The target was the bacterial transcriptional regulator MraZ: MPDKDAIFGGEHPSTIDSKGRTCIPARFREALVQAFADERFVMTKARPISLGGERYARGLSVYPLSAWNDIKRRALANEGGYTSTQLDSIKRQFLNPAVECLADKLGRVLIPPSLRSHAGLERELWFVGMDGRFDIWSRDTYDRVNDQDEQNLPADLTAIGF

The starting design was a 65-residue minibinder: MKKFKSPEEIEKYFKALAKFLAKASGDDEEDVYDLLEALFDLYKEFGDLDEFVEMLESIRDSFFN

Structure prediction before any mutation:
Amino acid sequence: MPDKDAIFGGEHPSTIDSKGRTCIPARFREALVQAFADERFVMTKARPISLGGERYARGLSVYPLSAWNDIKRRALANEGGYTSTQLDSIKRQFLNPAVECLADKLGRVLIPPSLRSHAGLERELWFVGMDGRFDIWSRDTYDRVNDQDEQNLPADLTAIGF
Amino acid sequence: MKKFKSPEEIEKYFKALAKFLAKASGDDEEDVYDLLEALFDLYKEFGDLDEFVEMLESIRDSFFN
Repeated sequence: MPDKDAIFGGEHPSTIDSKGRTCIPARFREALVQAFADERFVMTKARPISLGGERYARGLSVYPLSAWNDIKRRALANEGGYTSTQLDSIKRQFLNPAVECLADKLGRVLIPPSLRSHAGLERELWFVGMDGRFDIWSRDTYDRVNDQDEQNLPADLTAIGF
Repeated sequence: MKKFKSPEEIEKYFKALAKFLAKASGDDEEDVYDLLEALFDLYKEFGDLDEFVEMLESIRDSFFN
């Protein structure tokens, strides 16, 4: 059954300063309050998107704290039936880098240096709603992801009304 | 919040707001002003200025809750 609580939507520009602080879109902060009654969230590495060859688009994913705790519980219980090697990779890639965050009164959050470096975040960012989470991309990376998505569109989209 | 009418009005407003926010948050006034200007420019070019106004209102409201 589809999740009717699609919470985070749209594309929102932002910037990151020299200290690594970025403003979370107001609509995403409001969604945390309205849908989860908890402004705390967890930031970690996004699933990489293959760009062909051995190239990957790297970004960050942000989850409400309760949603993250459920992801972590399911991973540690191995609800996906992964091998031990796969579970270790999931831990190192997504669980261990995760940081619990709370925006300050100006709506800013500090992105740790390691996550900034991973995602190539330098100045201009896109915050992109993904229903139950949102992603953070550098502008250049998001342009590349969009170019690839454009090339991978199905020829026929009429079943969903395009 | 009302639409801005001129660059001079925008500058005055951002300076007054940055002064208030910096005092309330303990941040440097120039850094807060630079943040407001940078976000305004981004929303003007790539985004929705109504959303920018919503963001300013959200920030202001956080100091009164």

The site on MraZ comprised strand residues His12 to Thr15, Cys23, Arg108, Glu124 and Trp126, helical residues Ala26, Arg27, Arg29 and Arg139, and nearby loops, notably Lys105 to Gly107. The binder's second helix lay against the strands, while its third ran from the target's His12 and Arg27 to the Lys105 loop. Binder Leu21, in the first helix, met that loop at Leu106, and binder Asp27, in a connecting loop, paired with the target's Arg21 and Arg108.

All structures and outcomes described here were predicted computationally, and none was measured. Substitutions refer to the binder, and each step was made on the running best and compared with it.

## Step 1: Positions 27, 42 and 62

D27Q+L42E+S62G was expected to reduce affinity. Binder Gln27 replaced the salt bridges to the target's Arg21 and Arg108 with hydrogen bonds to Asp104 and Arg108. In the second helix, Glu42 lost leucine's contacts with target Pro13 and Ser14, and although it paired with Arg139, it brought a negative charge close to Glu124. In the third helix, Gly62 gave up serine's hydrogen bonds to target Lys105. Any of these changes could have contributed, and the starting design remained the running best.

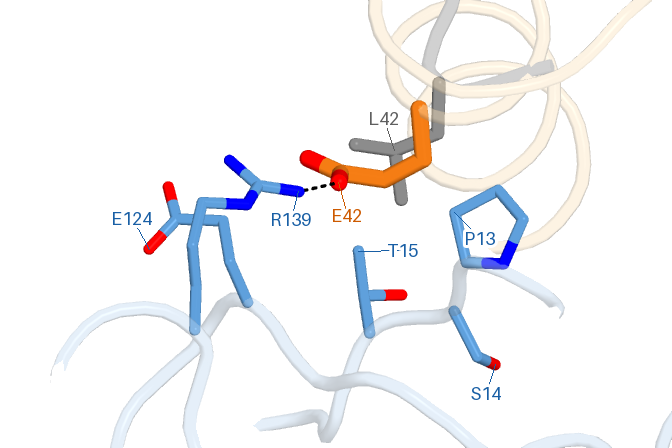
L42E beside target Pro13, Ser14, Thr15, Glu124 and Arg139, with the old side chain in gray, the new one in orange and target residues in blue. In every panel, a dashed line is a polar contact in that particular model; some don't hold up in repeat predictions, and the text doesn't count them.

## Step 2: Position 54

With E54N, predicted affinity was lower. Glu54, in the binder's third helix, had formed a salt bridge with target Arg27, whereas the shorter, neutral asparagine made no lasting contact. Binder Glu51 also lost its hold on target His12. The salt bridge therefore appeared to matter, perhaps partly by steadying this end of the helix, and Glu54 was retained.

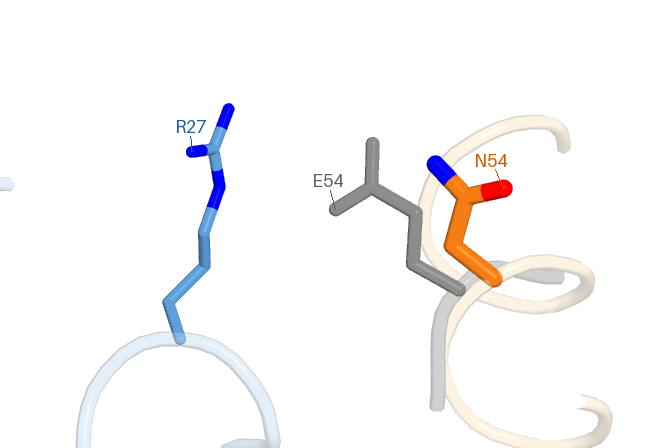
E54N with target Arg27.

## Step 3: Positions 35 and 45

L35M+E45K left predicted affinity essentially unchanged. Both positions lay in the binder's second helix. Met35 kept leucine's contact with target Cys23 and extended to Arg108, while neither glutamate nor lysine at position 45 engaged the target consistently. The added contact brought no evident net benefit in this combination, and the pair was not adopted.

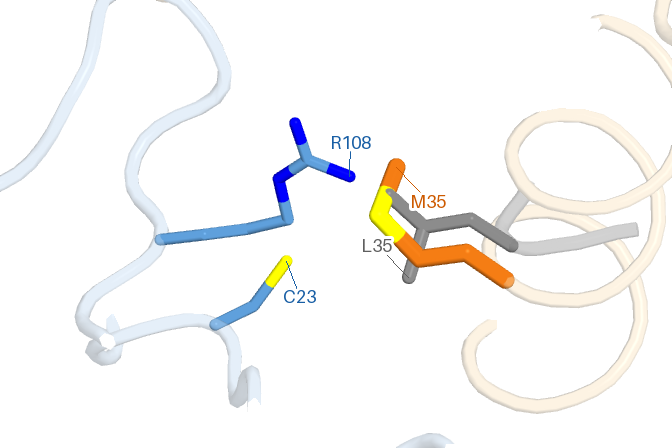
L35M with target Cys23 and Arg108.

## Step 4: Position 42

The modelled interface deteriorated with L42Q. Binder Leu42 had rested against the target's Pro13, Ser14, Thr15 and Glu124, but glutamine reached only Pro13 and Thr15 and formed no compensating hydrogen bond. Taken with the glutamate of step 1, this suggested that the patch preferred a nonpolar side chain, which can be buried without the cost of stripping water from a polar group. The substitution was discarded.

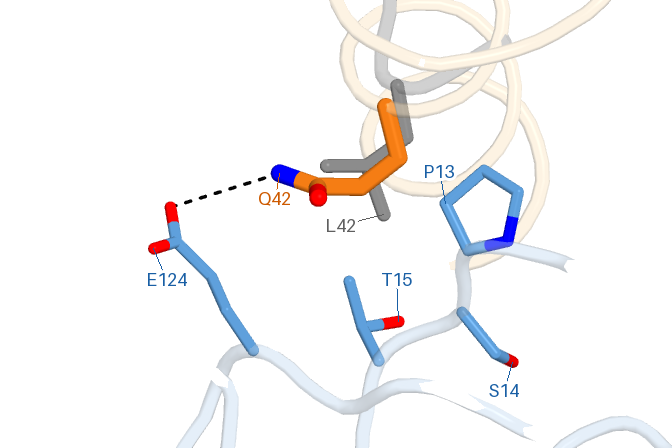
L42Q with target Pro13, Ser14, Thr15 and Glu124.

## Step 5: Positions 42 and 55

L42V+M55F was expected to enhance affinity. Binder Val42, smaller than leucine but still nonpolar, covered target Pro13, Ser14 and Thr15, though in this model it fell short of Glu124. In the third helix, Met55 had touched target Ala26, whereas Phe55 lay against Cys23, which binder Leu35 and Leu39 already contacted. The ring may have filled out a hydrophobic cluster around the cysteine, although its effect could not be separated from that of the valine. Both substitutions entered the running best.

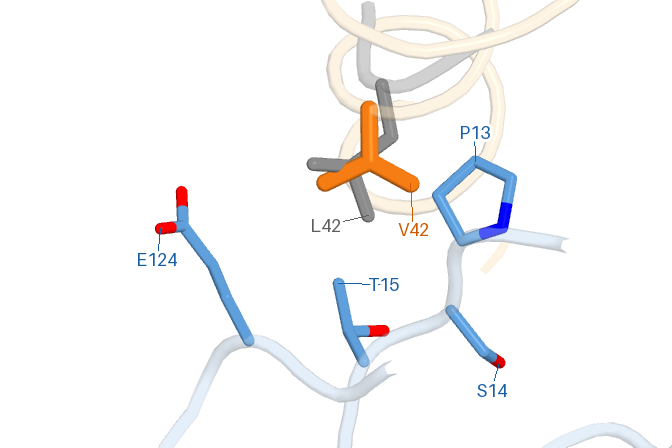
L42V with target Pro13, Ser14, Thr15 and Glu124.

## Step 6: Position 35

The design carrying L35M alone was expected to be a stronger binder. Met35 preserved leucine's contacts with target Cys23 and Leu106 and added Arg108, plausibly because its longer, flexible side chain could lie along the arginine. The same substitution had brought no gain in step 3, where it was accompanied by E45K and preceded Val42 and Phe55, so its value seemed to depend on context. It was carried forward.

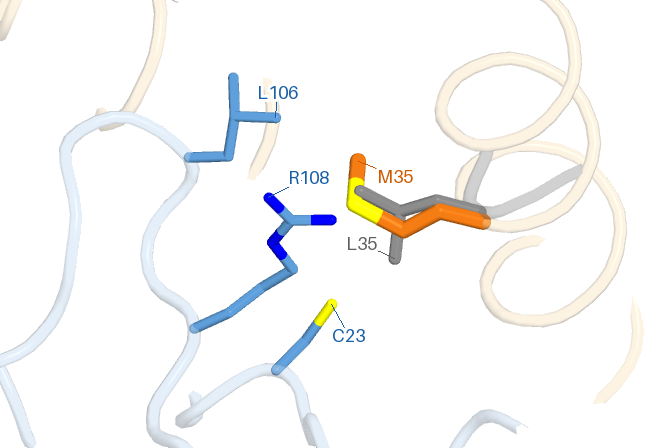
L35M with target Cys23, Leu106 and Arg108.

## Step 7: Positions 45, 46 and 62

Predicted affinity was higher with E45K+F46Y+S62N. Binder Tyr46, in the second helix, kept phenylalanine's contacts with target Pro13, Trp126 and Arg139 and added hydrogen bonds to Glu124 and Arg139. Tyrosine suits such a mixed surface, offering a ring to the nonpolar part and a hydroxyl that can both donate and accept. Lys45 only grazed target Glu124. Asn62 maintained the hydrogen bond to the backbone of target Lys105 and also nestled against that residue, while Met35 lost touch with Leu106. The tyrosine offered the clearest explanation, but it was not tested alone, and all three substitutions joined the running best.

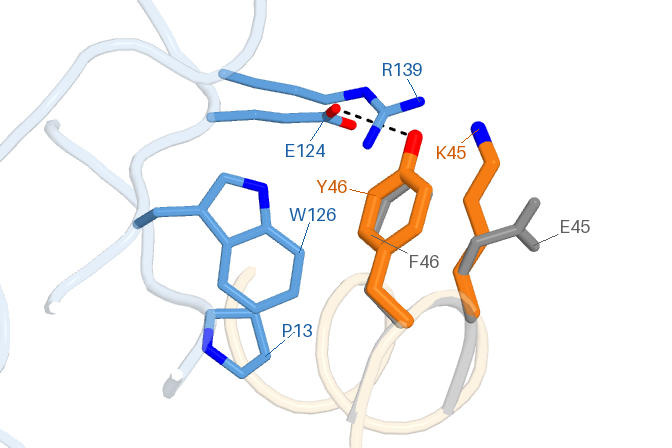
F46Y and E45K with target Pro13, Glu124, Trp126 and Arg139.

## Step 8: Positions 42, 46 and 50

V42A+Y46H+D50S gave what was expected to be a weaker binder. Val42, which by now also reached target Glu124, gave way to an alanine that only brushed Pro13, Ser14 and Thr15. Binder His46 still met Pro13 and Trp126 and hydrogen-bonded to Arg139, but no longer engaged Glu124. Position 50, in the third helix, stayed clear of the target with either residue. The smaller side chains at 42 and 46 probably left the strand surface underfilled, and the variant was set aside.

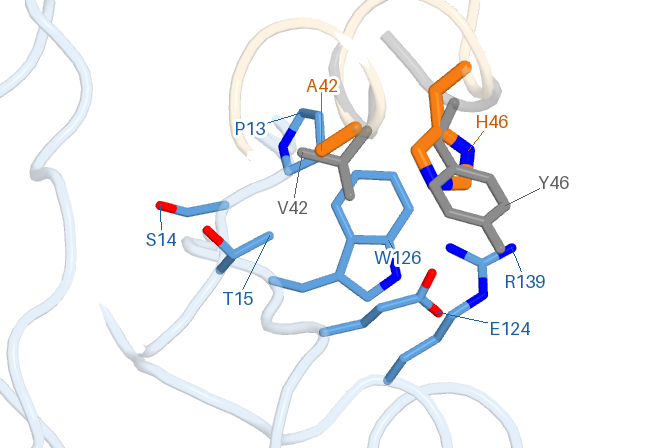
Y46H and V42A with target Pro13, Ser14, Thr15, Glu124, Trp126 and Arg139.

## Step 9: Positions 43 and 46

Y43F+Y46W was expected to reduce affinity. In the binder's second helix, Phe43 met target Pro13 as tyrosine had. Trp46 remained against Trp126 and Arg139 but lost Pro13, Glu124 and both hydrogen bonds. The larger ring was the likelier cause, since it did not reproduce the polar interactions of the hydroxyl. Both tyrosines were kept.

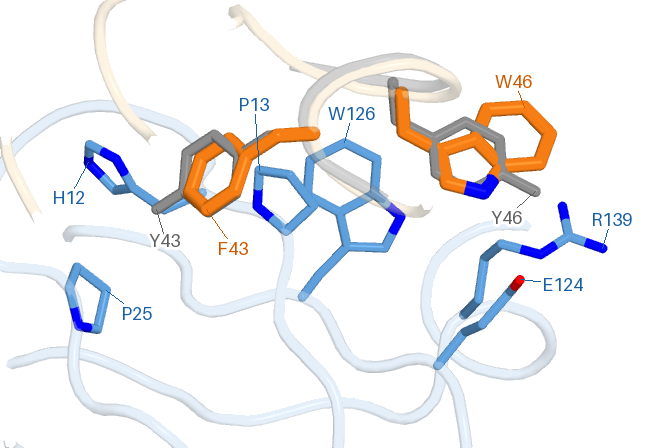
Y46W and Y43F with target His12, Pro13, Pro25, Glu124, Trp126 and Arg139.

## Step 10: Positions 42, 54 and 62

With V42A+E54D+N62D, the modelled interface deteriorated. Binder Ala42 again made only marginal contact with the target strand. Asp54 kept the charge of glutamate but lost the salt bridge to target Arg27, presumably for lack of reach. Asp62 left target Lys105 to pair with Arg29, and binder Ser58 lost its hydrogen bond to that arginine. Neither this new ion pair nor a restored one between binder Asp27 and target Arg21 made up the difference, and the running best stood.

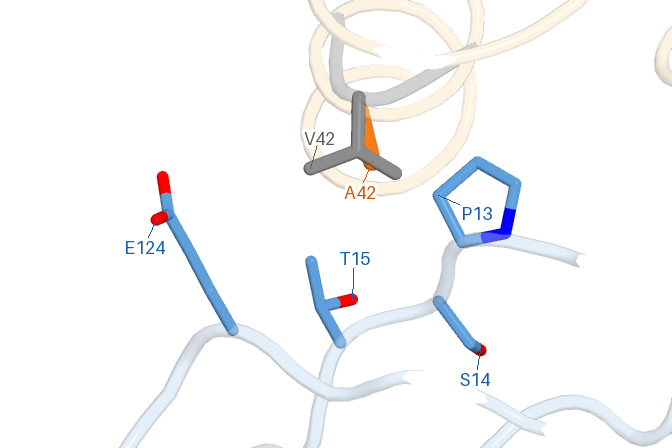
V42A with target Pro13, Ser14, Thr15 and Glu124.

## Step 11: Positions 46, 54 and 59

Predicted affinity was much lower with Y46D+E54K+I59V. Binder Asp46 kept none of tyrosine's contacts, and Lys54 put a positive charge where glutamate had paired with target Arg27, without engaging the target. Val59, in the third helix, still touched target Leu106. The binder settled into a different position, and its Glu51 and Ser58 lost their hydrogen bonds to His12 and Arg29. Removing anchors on two helices at once probably explained the size of the loss, and nothing was carried forward.

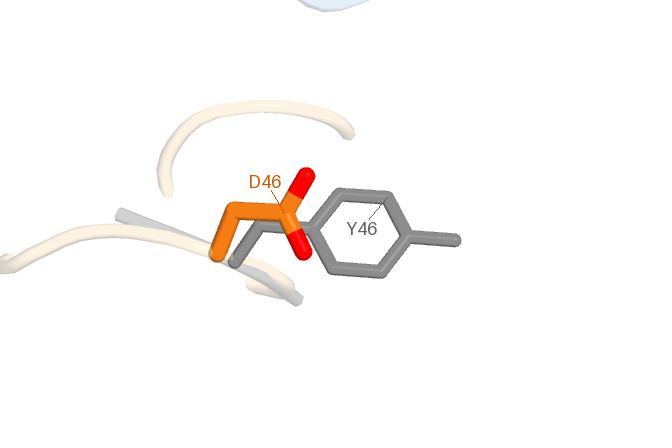
Y46D, with the old binder overlaid on the new pose and no target residue near enough to be drawn.

## Step 12: Positions 39, 51 and 63

L39V+E51Q+F63Y was expected to reduce affinity sharply. In the second helix, the shorter Val39 kept target Cys23 but lost Ser14. In the third, Gln51 still hydrogen-bonded to target His12 but, now uncharged, no longer lay against Arg27, and Tyr63 kept Lys105 while losing Leu106. These modest losses, spread across the interface, may have added up, though their shares could not be determined. The variant was dropped.

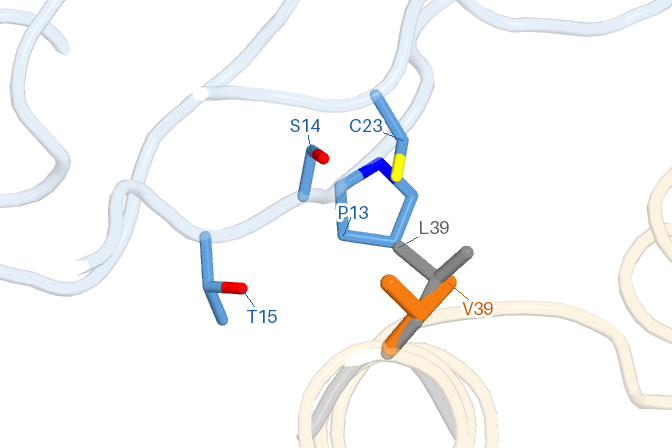
L39V with target Pro13, Ser14, Thr15 and Cys23.

## Step 13: Positions 21 and 51

The L21M+E51D variant was expected to be a weaker binder. Binder Met21 contacted target Leu106 as leucine had. Asp51, however, lost the hydrogen bond to target His12 and scarcely reached Arg27, and binder Glu54 came close to the similarly charged target Glu30. As at position 54, glutamate's length seemed to matter in addition to its charge. Neither substitution was kept.

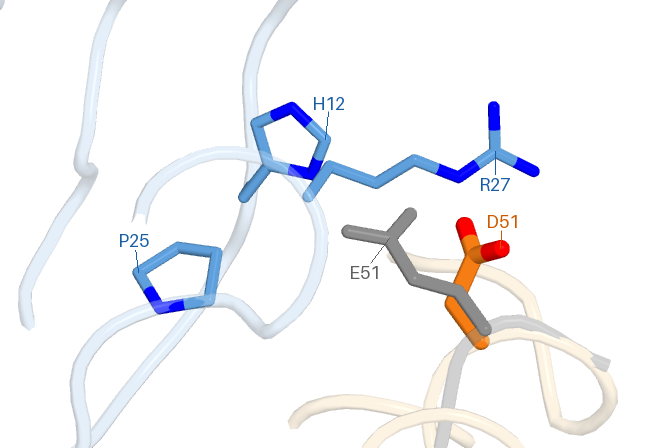
E51D with target His12, Pro25 and Arg27.

## Step 14: Positions 46 and 58

The modelled interface deteriorated markedly with Y46F+S58W. Binder Phe46 still lay against target Pro13, Trp126 and Arg139, but without the hydroxyl it made no hydrogen bonds and lost Glu124. In the third helix, Trp58 replaced serine's hydrogen bond to target Arg29 with bulky contact against the same residue. The result was consistent with a role for both hydroxyls, without showing which mattered more, and the running best was unchanged.

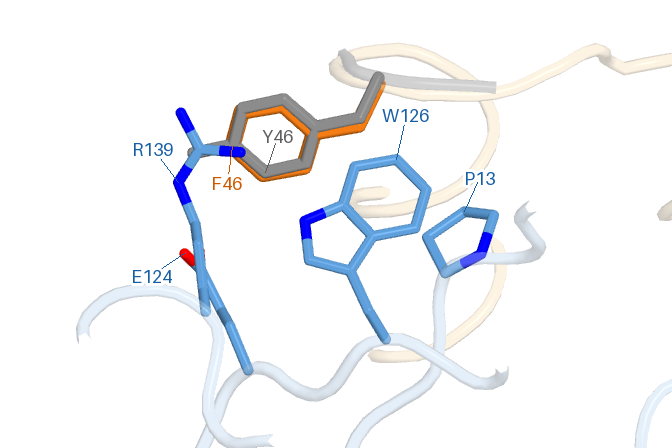
Y46F with target Pro13, Glu124, Trp126 and Arg139.

## Step 15: Position 35

M35L, a return to the starting residue, lowered predicted affinity. Binder Leu35 touched target Cys23 and Arg108 just as methionine did, so the contacts did not explain the difference. The outcome nevertheless agreed with step 6 in favoring methionine once Val42 and Phe55 were present, and Met35 stayed.

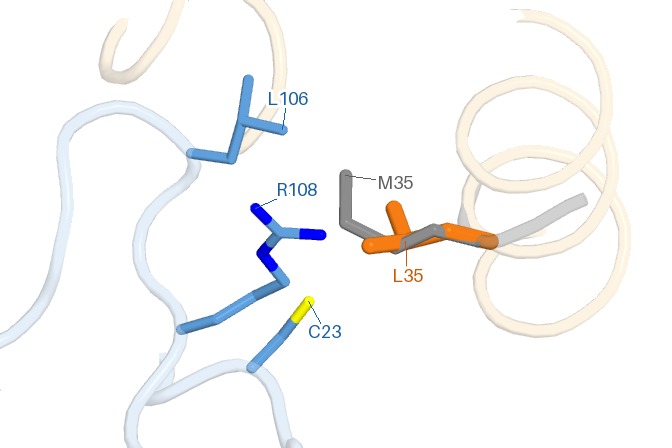
M35L with target Cys23, Leu106 and Arg108.

## Step 16: Positions 51 and 59

E51Q+I59Q produced a design expected to be a far weaker binder. Binder Gln51 again held target His12 and lost Arg27. Gln59 stayed against target Leu106 and hydrogen-bonded to its backbone, but put an amide where isoleucine had offered a hydrophobic surface. Binder Ser25, Val32 and Met35 gained contacts with that loop, while Leu39 lost Ser14, and Val42 and Tyr46 loosened from Glu124. The binder seemed to have leaned toward the loop at the expense of the strands, and the pair was rejected.

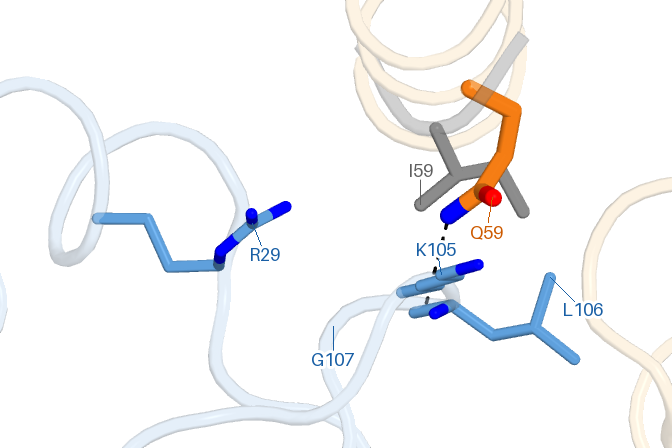
I59Q with target Arg29, Lys105, Leu106 and Gly107.

## Step 17: Positions 27 and 39

With D27I+L39F, predicted affinity was far lower. Binder Ile27 exchanged the salt bridge to target Arg108 for nonpolar contact with Leu106 and Arg108. Phe39 met target Ser14 and Cys23, as leucine had, but with greater bulk. Binder Val32 and Met35 gained Leu106, whereas Val42 lost Glu124 and Glu51 lost Arg27. The missing charge, crowding by the ring, or both may have been responsible, and neither substitution was retained.

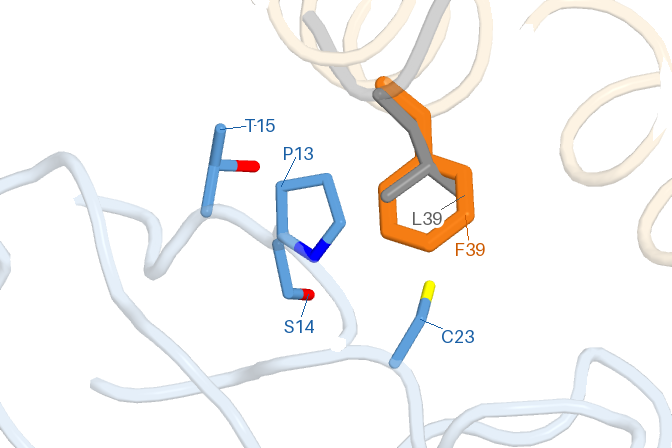
L39F with target Pro13, Ser14, Thr15 and Cys23.

## The final design and the preferences of the site

The best design overall was that of step 7, carrying L35M+L42V+E45K+F46Y+M55F+S62N. Its interface was predicted with confidence, and it was expected to be a much stronger binder than the starting design.

Its sequence was: MKKFKSPEEIEKYFKALAKFLAKASGDDEEDVYDMLEALFDVYKKYGDLDEFVEFLESIRDNFFN

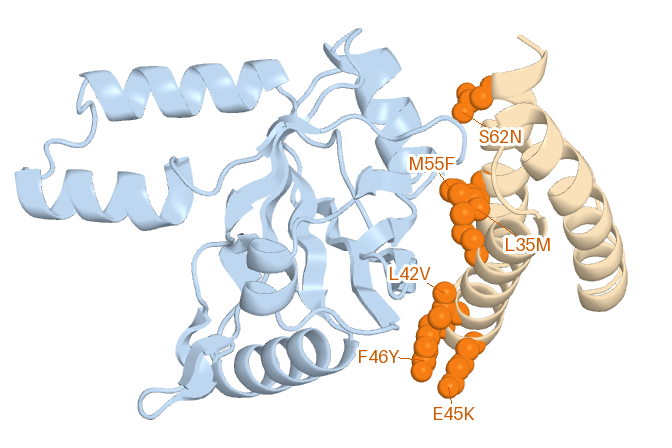
The final complex, with the target in pale blue, the binder in pale orange and the side chains that differ from the start as orange spheres.

The predictions favored a nonpolar center on the binder: Met35, Leu39 and Phe55 around target Cys23, a medium-sized hydrophobic residue such as Val42 over Pro13 to Thr15, and Leu21, Ile59 and Phe63 against Leu106. Around it they favored polar groups with the reach to meet their partners. Binder Tyr46 linked target Glu124 and Arg139, Glu54 and Asp27 paired with Arg27 and Arg108 respectively, Glu51 and Ser58 hydrogen-bonded to His12 and Arg29, and Asn62 held the backbone of Lys105.

Single substitutions directly supported Met35, Glu54 and the avoidance of glutamine at 42, while the other preferences were inferred from combined changes. On that evidence, the predictions disfavored polar residues at binder positions 42 and 59, alanine at 42, smaller or bulkier replacements for Leu39, tryptophan at 58, and any tested replacement for Tyr46. They also disfavored removing the negative charge at 27, 51 or 54, or shortening either of those glutamates.